Changing a minibinder against a restriction endonuclease subunit S

Target, subunit S from Mesomycoplasma conjunctivae (possibly one domain of it): MRFADYKNLWKWTQLKDIVEHHTSNLTFSDVKKQGKYFLYDAKEIIGKTDKFFMKEDYISIIKDGDAGRLRFLPTNTAFCSTMSALTSKNNFDIYFIYSLLSSYFPIESIISGTTIKHIYFKNYGQFEYFVPSIKEQQKIAKVFENIDNLLNLYELKLQKIEMIKKSLLDKMFVQK

Starting binder, 75 residues: DEEEEEEEEKARRIVAIAKELVKKLMKALIHSPKPETFQEAVDDVVDDLDDDDDDDDDDTDKLKSFFKKIRKALR

Predicted starting complex, target first:
């Protein structure tokens, strides 16, 4: 019974029918010292802006340069023109979609350019994913989200330990 | 600093275990997206943690509880 119900609830769906695609014209020149919303570029937060912000959690995708790299970014932030954003359509869980794309995002055949790599939603939006009901998506997403949170916590702890070790080693060798 | 080295080693083990579980779950999500496959991946991690443990520190116990909660959420 459960296995048969599982097969009947999952269906192949193109990414363009799962997500909404968003673009941005923001660059470093749109940074304001007194802005409200963090502005992300391909690497980091570069400041704040008031010109634009996302109203829900989203997946950012680098479309130029380090093409295809994914991040999960929170509501009330903005992104630069070198990136695209994906938000979920009705009946799709954004963290489940993030987990899907993190598991399988086969862009190698659709990357254009040799020096500066580019990808386009018109191409990767055609990728197909086997997608269950929203209730099942939410269960799977919670598992990935909890593990991702655990990983982030301990990776930050390791970074702090490495910084302390470096500081102690530097002090040991300074006073000779 | 022995305590700091012990904390580092435990954190590295936790990261390795969590990354291995993520790899198993990602493969299951794409290649065989059955509830049983997710359950098996989590069960393997929980069982390995339970079998391996004469070491009663608070961080190890919290990690076991975390994965046991994930196991129950999949059932």
């Amino acid at each position: 019974m459960r296995f048969a119900d599982y097969k009947n609830l999952w269906k192949w769906t193109q990414l363009k029918d799962i997500v909404e695609h968003h673009t941005s014209n923001l660059t470093f020149s749109d940074v304001k010292k007194q802005g409200k919303y963090f502005l992300y570029d391909a690497k980091e937060i570069i400041g704040k802006t008031d010109k634009f912000f996302m109203k829900e959690d989203y997946i950012s995708i680098i479309k130029d340069g380090d093409a295809g790299r994914l991040r999960f970014l929170p509501t009330n932030t903005a992104f630069c023109s070198t990136m695209s954003a994906l938000t979920s359509k009705n009946n799709f869980d954004i963290y489940f979609i993030y987990s899907l794309l993190s598991s399988y995002f086969p862009i190698e055949s659709i990357i254009s350019g040799t020096t500066i790599k580019h990808i386009y939603f018109k191409n990767y939006g055609q990728f197909e994913y086997f997608v269950p009901s929203i209730k099942e998506q939410q269960k799977i997403a919670k598992v990935f989200e909890n593990i991702d949170n655990l990983l982030n916590l301990y990776e930050l702890k390791l970074q702090k330990i490495e910084m302390i070790k470096k500081s102690l080693l530097d002090k040991m060798f300074v006073q000779k | 600093d022995e305590e700091e080295e012990e904390e580092e080693e435990k954190a590295r083990r936790i990261v390795a275990i969590a990354k291995e579980l993520v790899k198993k779950l990602m493969k299951a999500l794409i290649h065989s997206p059955k509830p049983e496959t997710f359950q098996e991946a989590v069960d393997d991690v929980v069982d390995d943690l339970d079998d391996d443990d004469d070491d009663d520190d608070d961080d190890t116990d919290k990690l076991k509880s975390f994965f046991k909660k994930i196991r129950k959420a999949l059932r």

The site centers on a helical stretch of the target from Glu136 to Leu168, where hydrophobic residues such as Ile140, Val143, Phe144, Ile147, Leu151 and Leu158 run toward the charged Lys157, Glu162 and Lys165. Beside it lies a patch containing Trp10, Phe96, Leu100 and Phe130. The binder has three helices. Its first helix lies along the stretch and ends at the patch, while its second and third helices contact the region from target Ile140 to Leu150.

All structures here are models, and every statement of better or worse binding is a computed prediction, not a measurement. Each round is compared with the parent sequence, meaning the best design so far.

Round 1 makes the change I14T, and the variant is predicted to bind worse. In the parent, Ile14 on the first helix packs against target Tyr154. With threonine, the binder has no reliable modeled placement, so new contacts cannot be read. A smaller, more polar side chain probably covers the aromatic ring less well, and threonine is also a modest helix former. Ile14 stays.

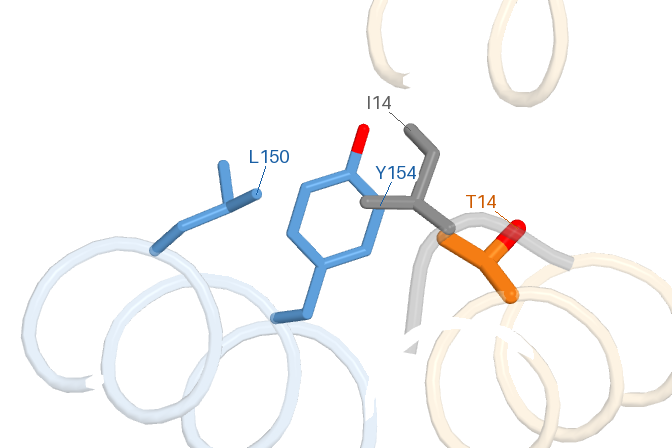
I14T beside target Leu150 and Tyr154, with the old side chain in gray, the new one in orange and target residues in blue. Here and below, any dashes link polar atoms that lie close in one sampled model; only those that persist from model to model count as bonds in the text.

Round 2 tries K34A, which is also predicted to bind worse. Binder Lys34 sits in the loop after the first helix and has no consistent contact with the target, yet the alanine variant cannot be positioned with confidence. The contacts do not explain the loss, and the change is dropped.

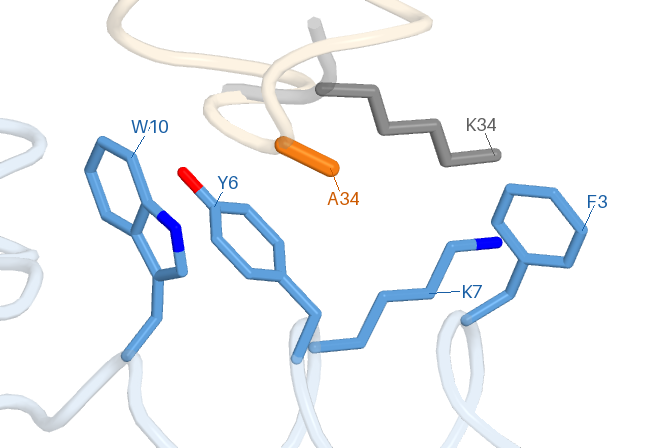
K34A with target Phe3, Tyr6, Lys7 and Trp10.

Round 3 combines L29I and P33K, and predicted binding is worse. Binder Leu29, near the end of the first helix, reaches into a hydrophobic cluster of target Phe96, Leu100, Ile140 and Phe144. Binder Pro33, in the loop, rests on target Trp10 and Phe130. The variant's pose is uncertain. Isoleucine branches closer to the backbone than leucine and may fit the cluster poorly, while replacing proline may loosen the loop. The round cannot separate these effects, and neither change is kept.

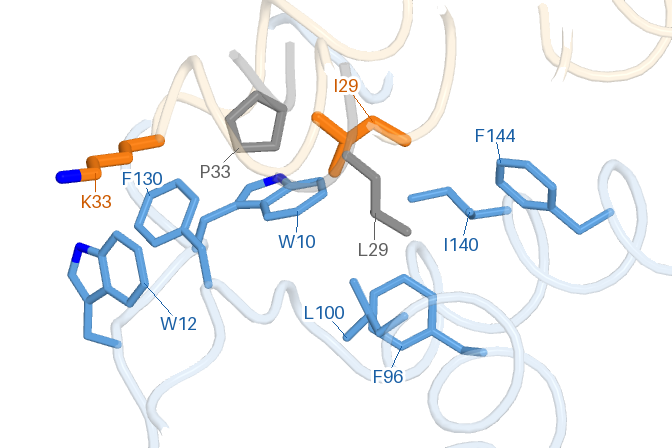
L29I and P33K among target Trp10, Trp12, Phe96, Leu100, Phe130, Ile140 and Phe144.

Round 4 returns to the loop with K34F, and the prediction is for worse binding. The lysine has no steady target partner, and the phenylalanine version yields no trustworthy pose. A large aromatic group thus does no more to improve on lysine than a small methyl group does. Lys34 remains.

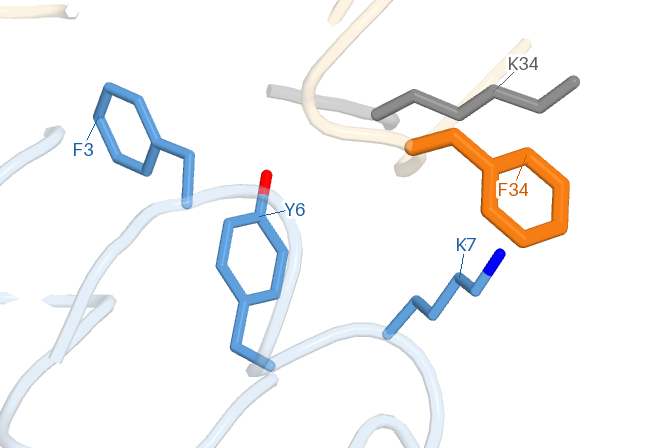
K34F near target Phe3, Tyr6 and Lys7.

In round 5, E8K is predicted to bind worse. Binder Glu8, early in the first helix, packs on target Ile161 and forms a salt bridge with Lys165, although it also lies near the like charge of Glu162. The lysine variant has no dependable placement. Reversing the charge could relieve repulsion from Glu162, but it would also turn attraction to Lys165 into repulsion, which appears to matter more. The parent is unchanged.

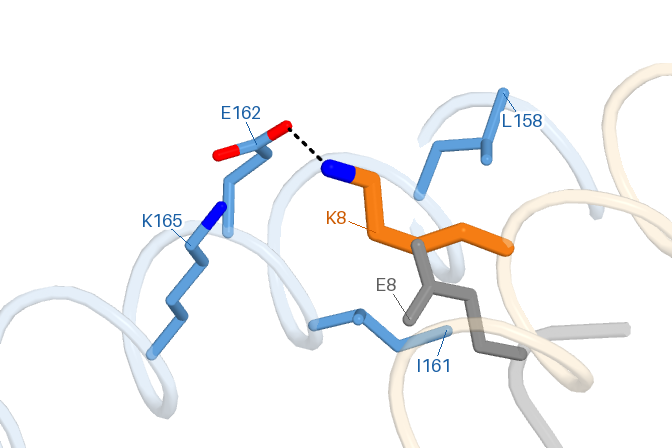
E8K facing target Leu158, Ile161, Glu162 and Lys165.

Round 6 tests E8R, again with worse predicted binding. Arginine, like lysine, cannot reproduce the glutamate's salt bridge to target Lys165, and the pose is again unresolved. Two different positive side chains giving the same result suggest that the sign of the charge is the problem. Glu8 stays.

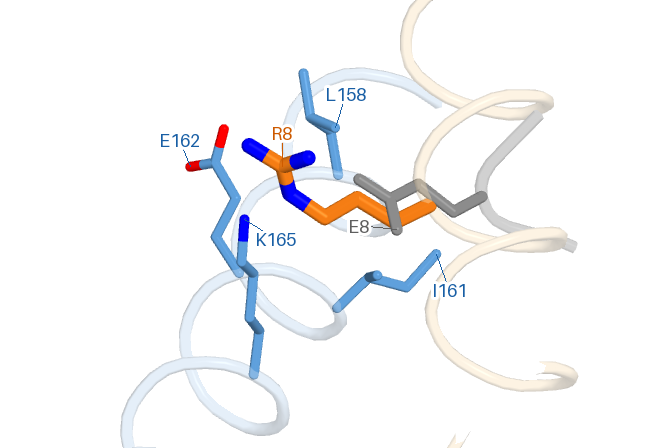
E8R facing target Leu158, Ile161, Glu162 and Lys165.

Round 7 introduces A73L, and the variant is predicted to bind far better. Ala73, near the end of the binder's third helix, only grazes target Lys139. Leucine reaches far enough to pack on target Val143, which binder Ile70 and Leu74 already contact in the starting design. It probably fills out this hydrophobic cluster and seats the third helix more firmly, while remaining a good helix former. A73L enters the parent sequence.

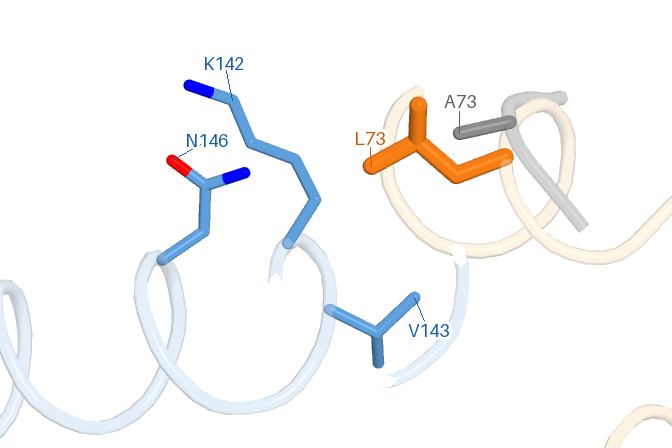
A73L alongside target Lys142, Val143 and Asn146.

Round 8 pairs L29A with F66M, and predicted binding is far worse. In the current parent, binder Leu29 touches target Trp10, Phe96, Ser99, Leu100, Ile140 and Phe144. Binder Phe66, on the third helix, lies against target Asn146, Ile147 and Leu150. The variant cannot be placed reliably. Alanine would leave much of the leucine's space empty, and flexible methionine lacks the broad face of a phenyl ring. Either or both could be responsible, and both are discarded.

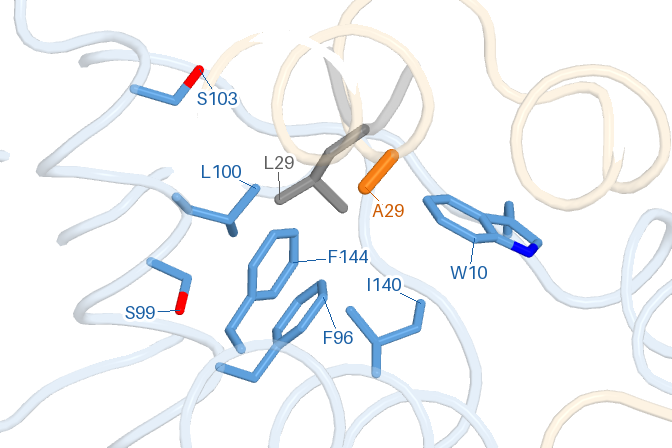
L29A surrounded by target Trp10, Phe96, Ser99, Leu100, Ser103, Ile140 and Phe144.

Round 9 makes K34L, which is predicted to bind far worse. In this parent, binder Lys34 packs on target Tyr6, while the leucine variant has no well-defined pose. Alanine, phenylalanine and leucine all remove the charge, so the loop may need a charged or polar residue here. That is only an inference, and the Tyr6 contact cannot account for the earlier losses, when it was not steadily present. Lys34 is retained.

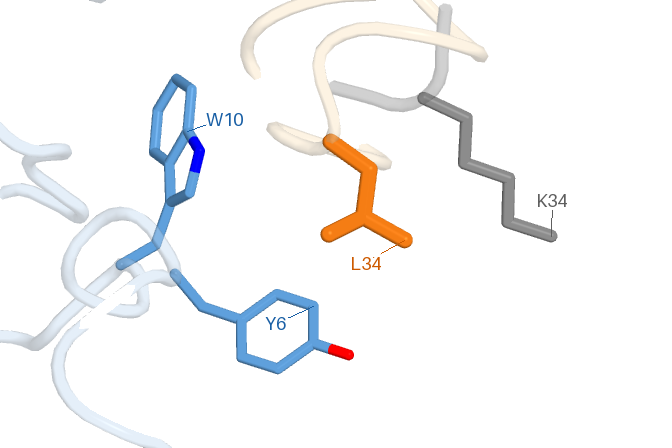
K34L next to target Tyr6 and Trp10.

With V22L in round 10, the binder is predicted to bind better. Val22, on the binder's first helix, contacts target Ile147. Leucine keeps that contact and extends to Phe144. The extra carbon probably closes a gap over this hydrophobic surface, and leucine generally suits a helix better than valine does. V22L is carried forward.

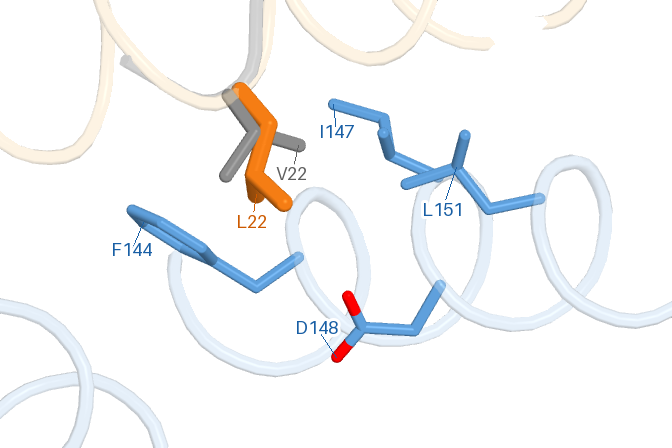
V22L against target Phe144, Ile147, Asp148 and Leu151.

Round 11 tries S32G, and the predicted binding gets worse. Binder Ser32, in the loop, has no persistent target contact, and glycine only brushes target Tyr6 and Phe130. Far along the interface, the salt bridge from binder Glu7 to target Lys157 disappears. Glycine's flexibility may let the loop and the first helix shift, though the link is uncertain. The parent keeps Ser32.

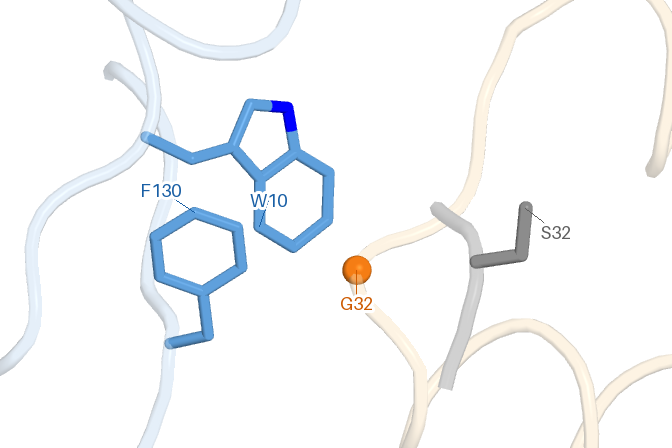
S32G near target Trp10 and Phe130.

Round 12 brings E4L, which is predicted to bind better. Glu4, at the start of the binder's first helix, makes only glancing contact with target Ile161. Leucine packs on both Ile161 and Lys165. A lysine offers a hydrocarbon stem as well as a charged tip, so a nonpolar side chain can lie against it. The gain probably comes from extending hydrophobic packing to this end of the site. E4L joins the parent sequence.

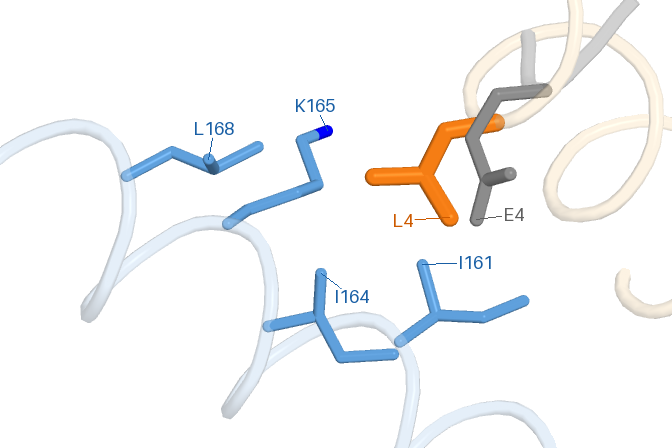
E4L with target Ile161, Ile164, Lys165 and Leu168.

Round 13 combines V15I and P33K, and the prediction is for better binding. On the first helix, Val15 packs on target Leu151, Tyr154 and Glu155, whereas isoleucine trades Leu151 for Leu158. In the loop, Pro33 packs on target Trp10 and Phe130, whereas lysine keeps Phe130 and forms a backbone-to-backbone hydrogen bond with Trp10. Proline has no amide hydrogen and restricts the backbone, so replacing it may permit this pairing.

Nearby, binder Ile30 gains target Tyr129, binder Ser32 gains target Trp10, and binder Pro35 gains target Asn8. Binder Ile14 and Leu21 lose target Leu150 and Ile147, respectively. Both changes are kept, and neither can be credited alone. P33K also appears in round 3, but with a different partner and parent, so that loss does not show it to be harmful.

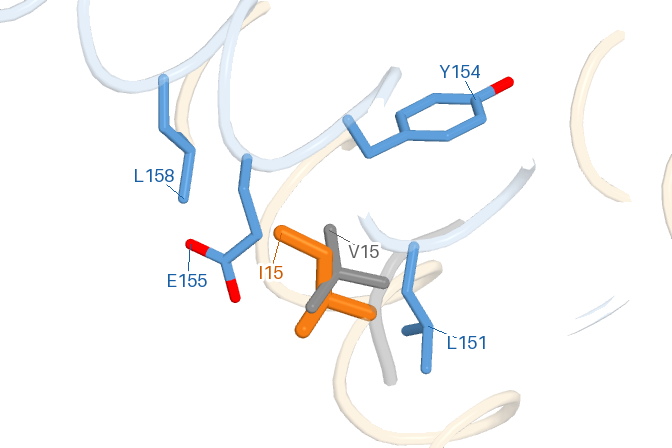
V15I beside target Leu151, Tyr154, Glu155 and Leu158.

In round 14, K23R is predicted to bind about as well as the parent. Neither side chain at this first-helix position holds a contact with the target, and the charge is conserved. Elsewhere, gains and losses seem to offset each other: for example, binder Phe38 picks up target Trp10, while binder Lys19 loses its salt bridge to target Glu155. Lys23 stays.

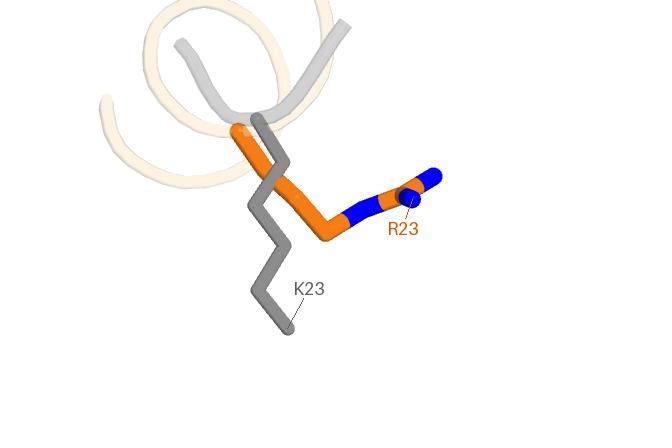
K23R, with no target residue close enough to be drawn.

Round 15 tests A11V, with essentially no change in predicted binding. Ala11 on the binder's first helix packs on target Leu158, and valine adds Tyr154 and Lys157. The wider contact brings no clear benefit, perhaps because valine's lower preference for helices cancels it. The parent keeps alanine.

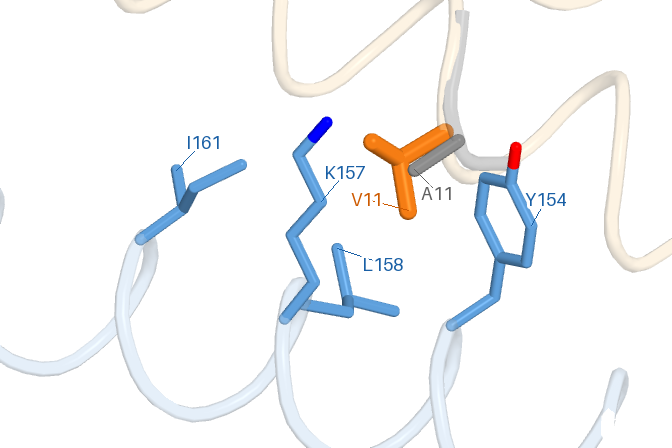
A11V with target Tyr154, Lys157, Leu158 and Ile161.

Round 16 makes A11V together with I14L, and predicted binding is again about level. Binder Val11 extends from target Leu158 to Tyr154 and Lys157 as before, Leu14 packs on Tyr154 just as Ile14 does, and binder Glu7 gains target Ile161. Set beside rounds 1 and 15, this suggests that position 14 accepts either hydrophobic isomer more readily than threonine. Neither change is adopted.

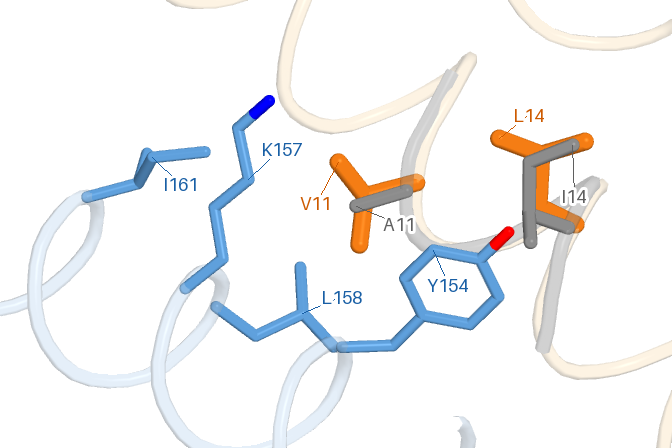
A11V and I14L with target Tyr154, Lys157, Leu158 and Ile161.

Round 17 tries K33I, and the variant is predicted to bind far worse. Binder Lys33 has the backbone hydrogen bond to target Trp10 and packs on Phe130, but isoleucine holds neither contact. Binder Ile30 also loses target Tyr129, and binder Pro35 loses target Asn8 and Glu136, despite some new packing by binder Leu21 and Met26. Isoleucine has the same backbone groups as lysine, so removing proline is evidently not enough. Its branching near the backbone may disfavor the loop shape that pairs with Trp10. Lys33 is kept.

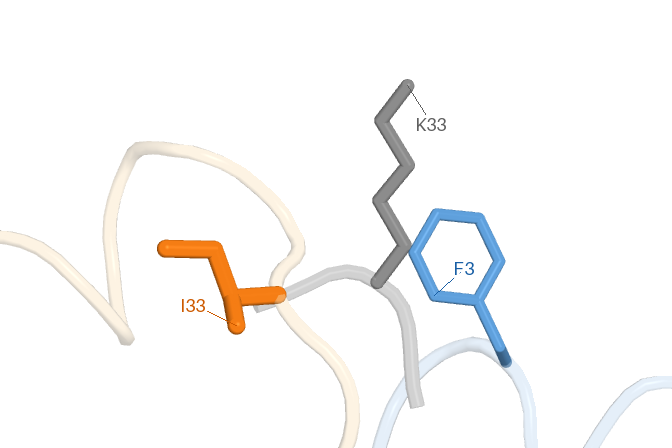
K33I near target Phe3, with the old binder laid onto the new pose.

The best design overall is the parent from round 13, carrying E4L, V15I, V22L, P33K and A73L. It is predicted to bind far better than the start, and its interface is modeled with confidence.

Final binder: DEELEEEEEKARRIIAIAKELLKKLMKALIHSKKPETFQEAVDDVVDDLDDDDDDDDDDTDKLKSFFKKIRKLLR

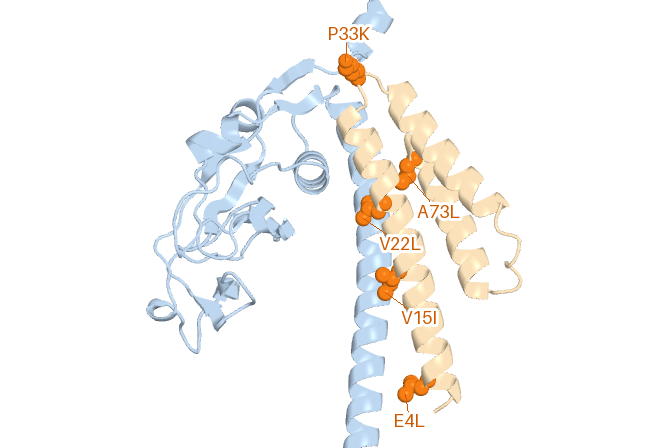
The final complex, with the target in pale blue, the binder in pale orange and side chains that differ from the start as orange spheres.

For this target, the predictions favor a continuous hydrophobic face on the binder's first helix. Leu4 covers target Ile161 and Ile164, Ile14 and Ile15 meet Tyr154, Leu22 and Leu25 meet Phe144, and Leu29 fills the cluster around Phe96 and Leu100. On the third helix, Phe66, Ile70, Leu73 and Leu74 cover the target from Lys139 to Leu150. Leucine is favored where it reaches hydrophobic surface that the original side chain misses or only grazes, as at binder positions 4, 22 and 73, although extra bulk at position 11 offers no predicted advantage.

Around this core, the models favor complementary charges: binder Glu5 and Glu8 with target Lys165, binder Glu7 with target Lys157, binder Arg12 with target Glu162, and binder Lys19 with target Glu155. In the binder's loop, they favor Ser32, Lys33 and Lys34, with the backbone of position 33 paired to target Trp10. They argue against a positive charge at binder position 8, threonine at 14, glycine at 32, isoleucine at 33 and nonpolar residues at 34. Replacing Leu29 or Phe66 also looks risky, though each is tested only alongside another change.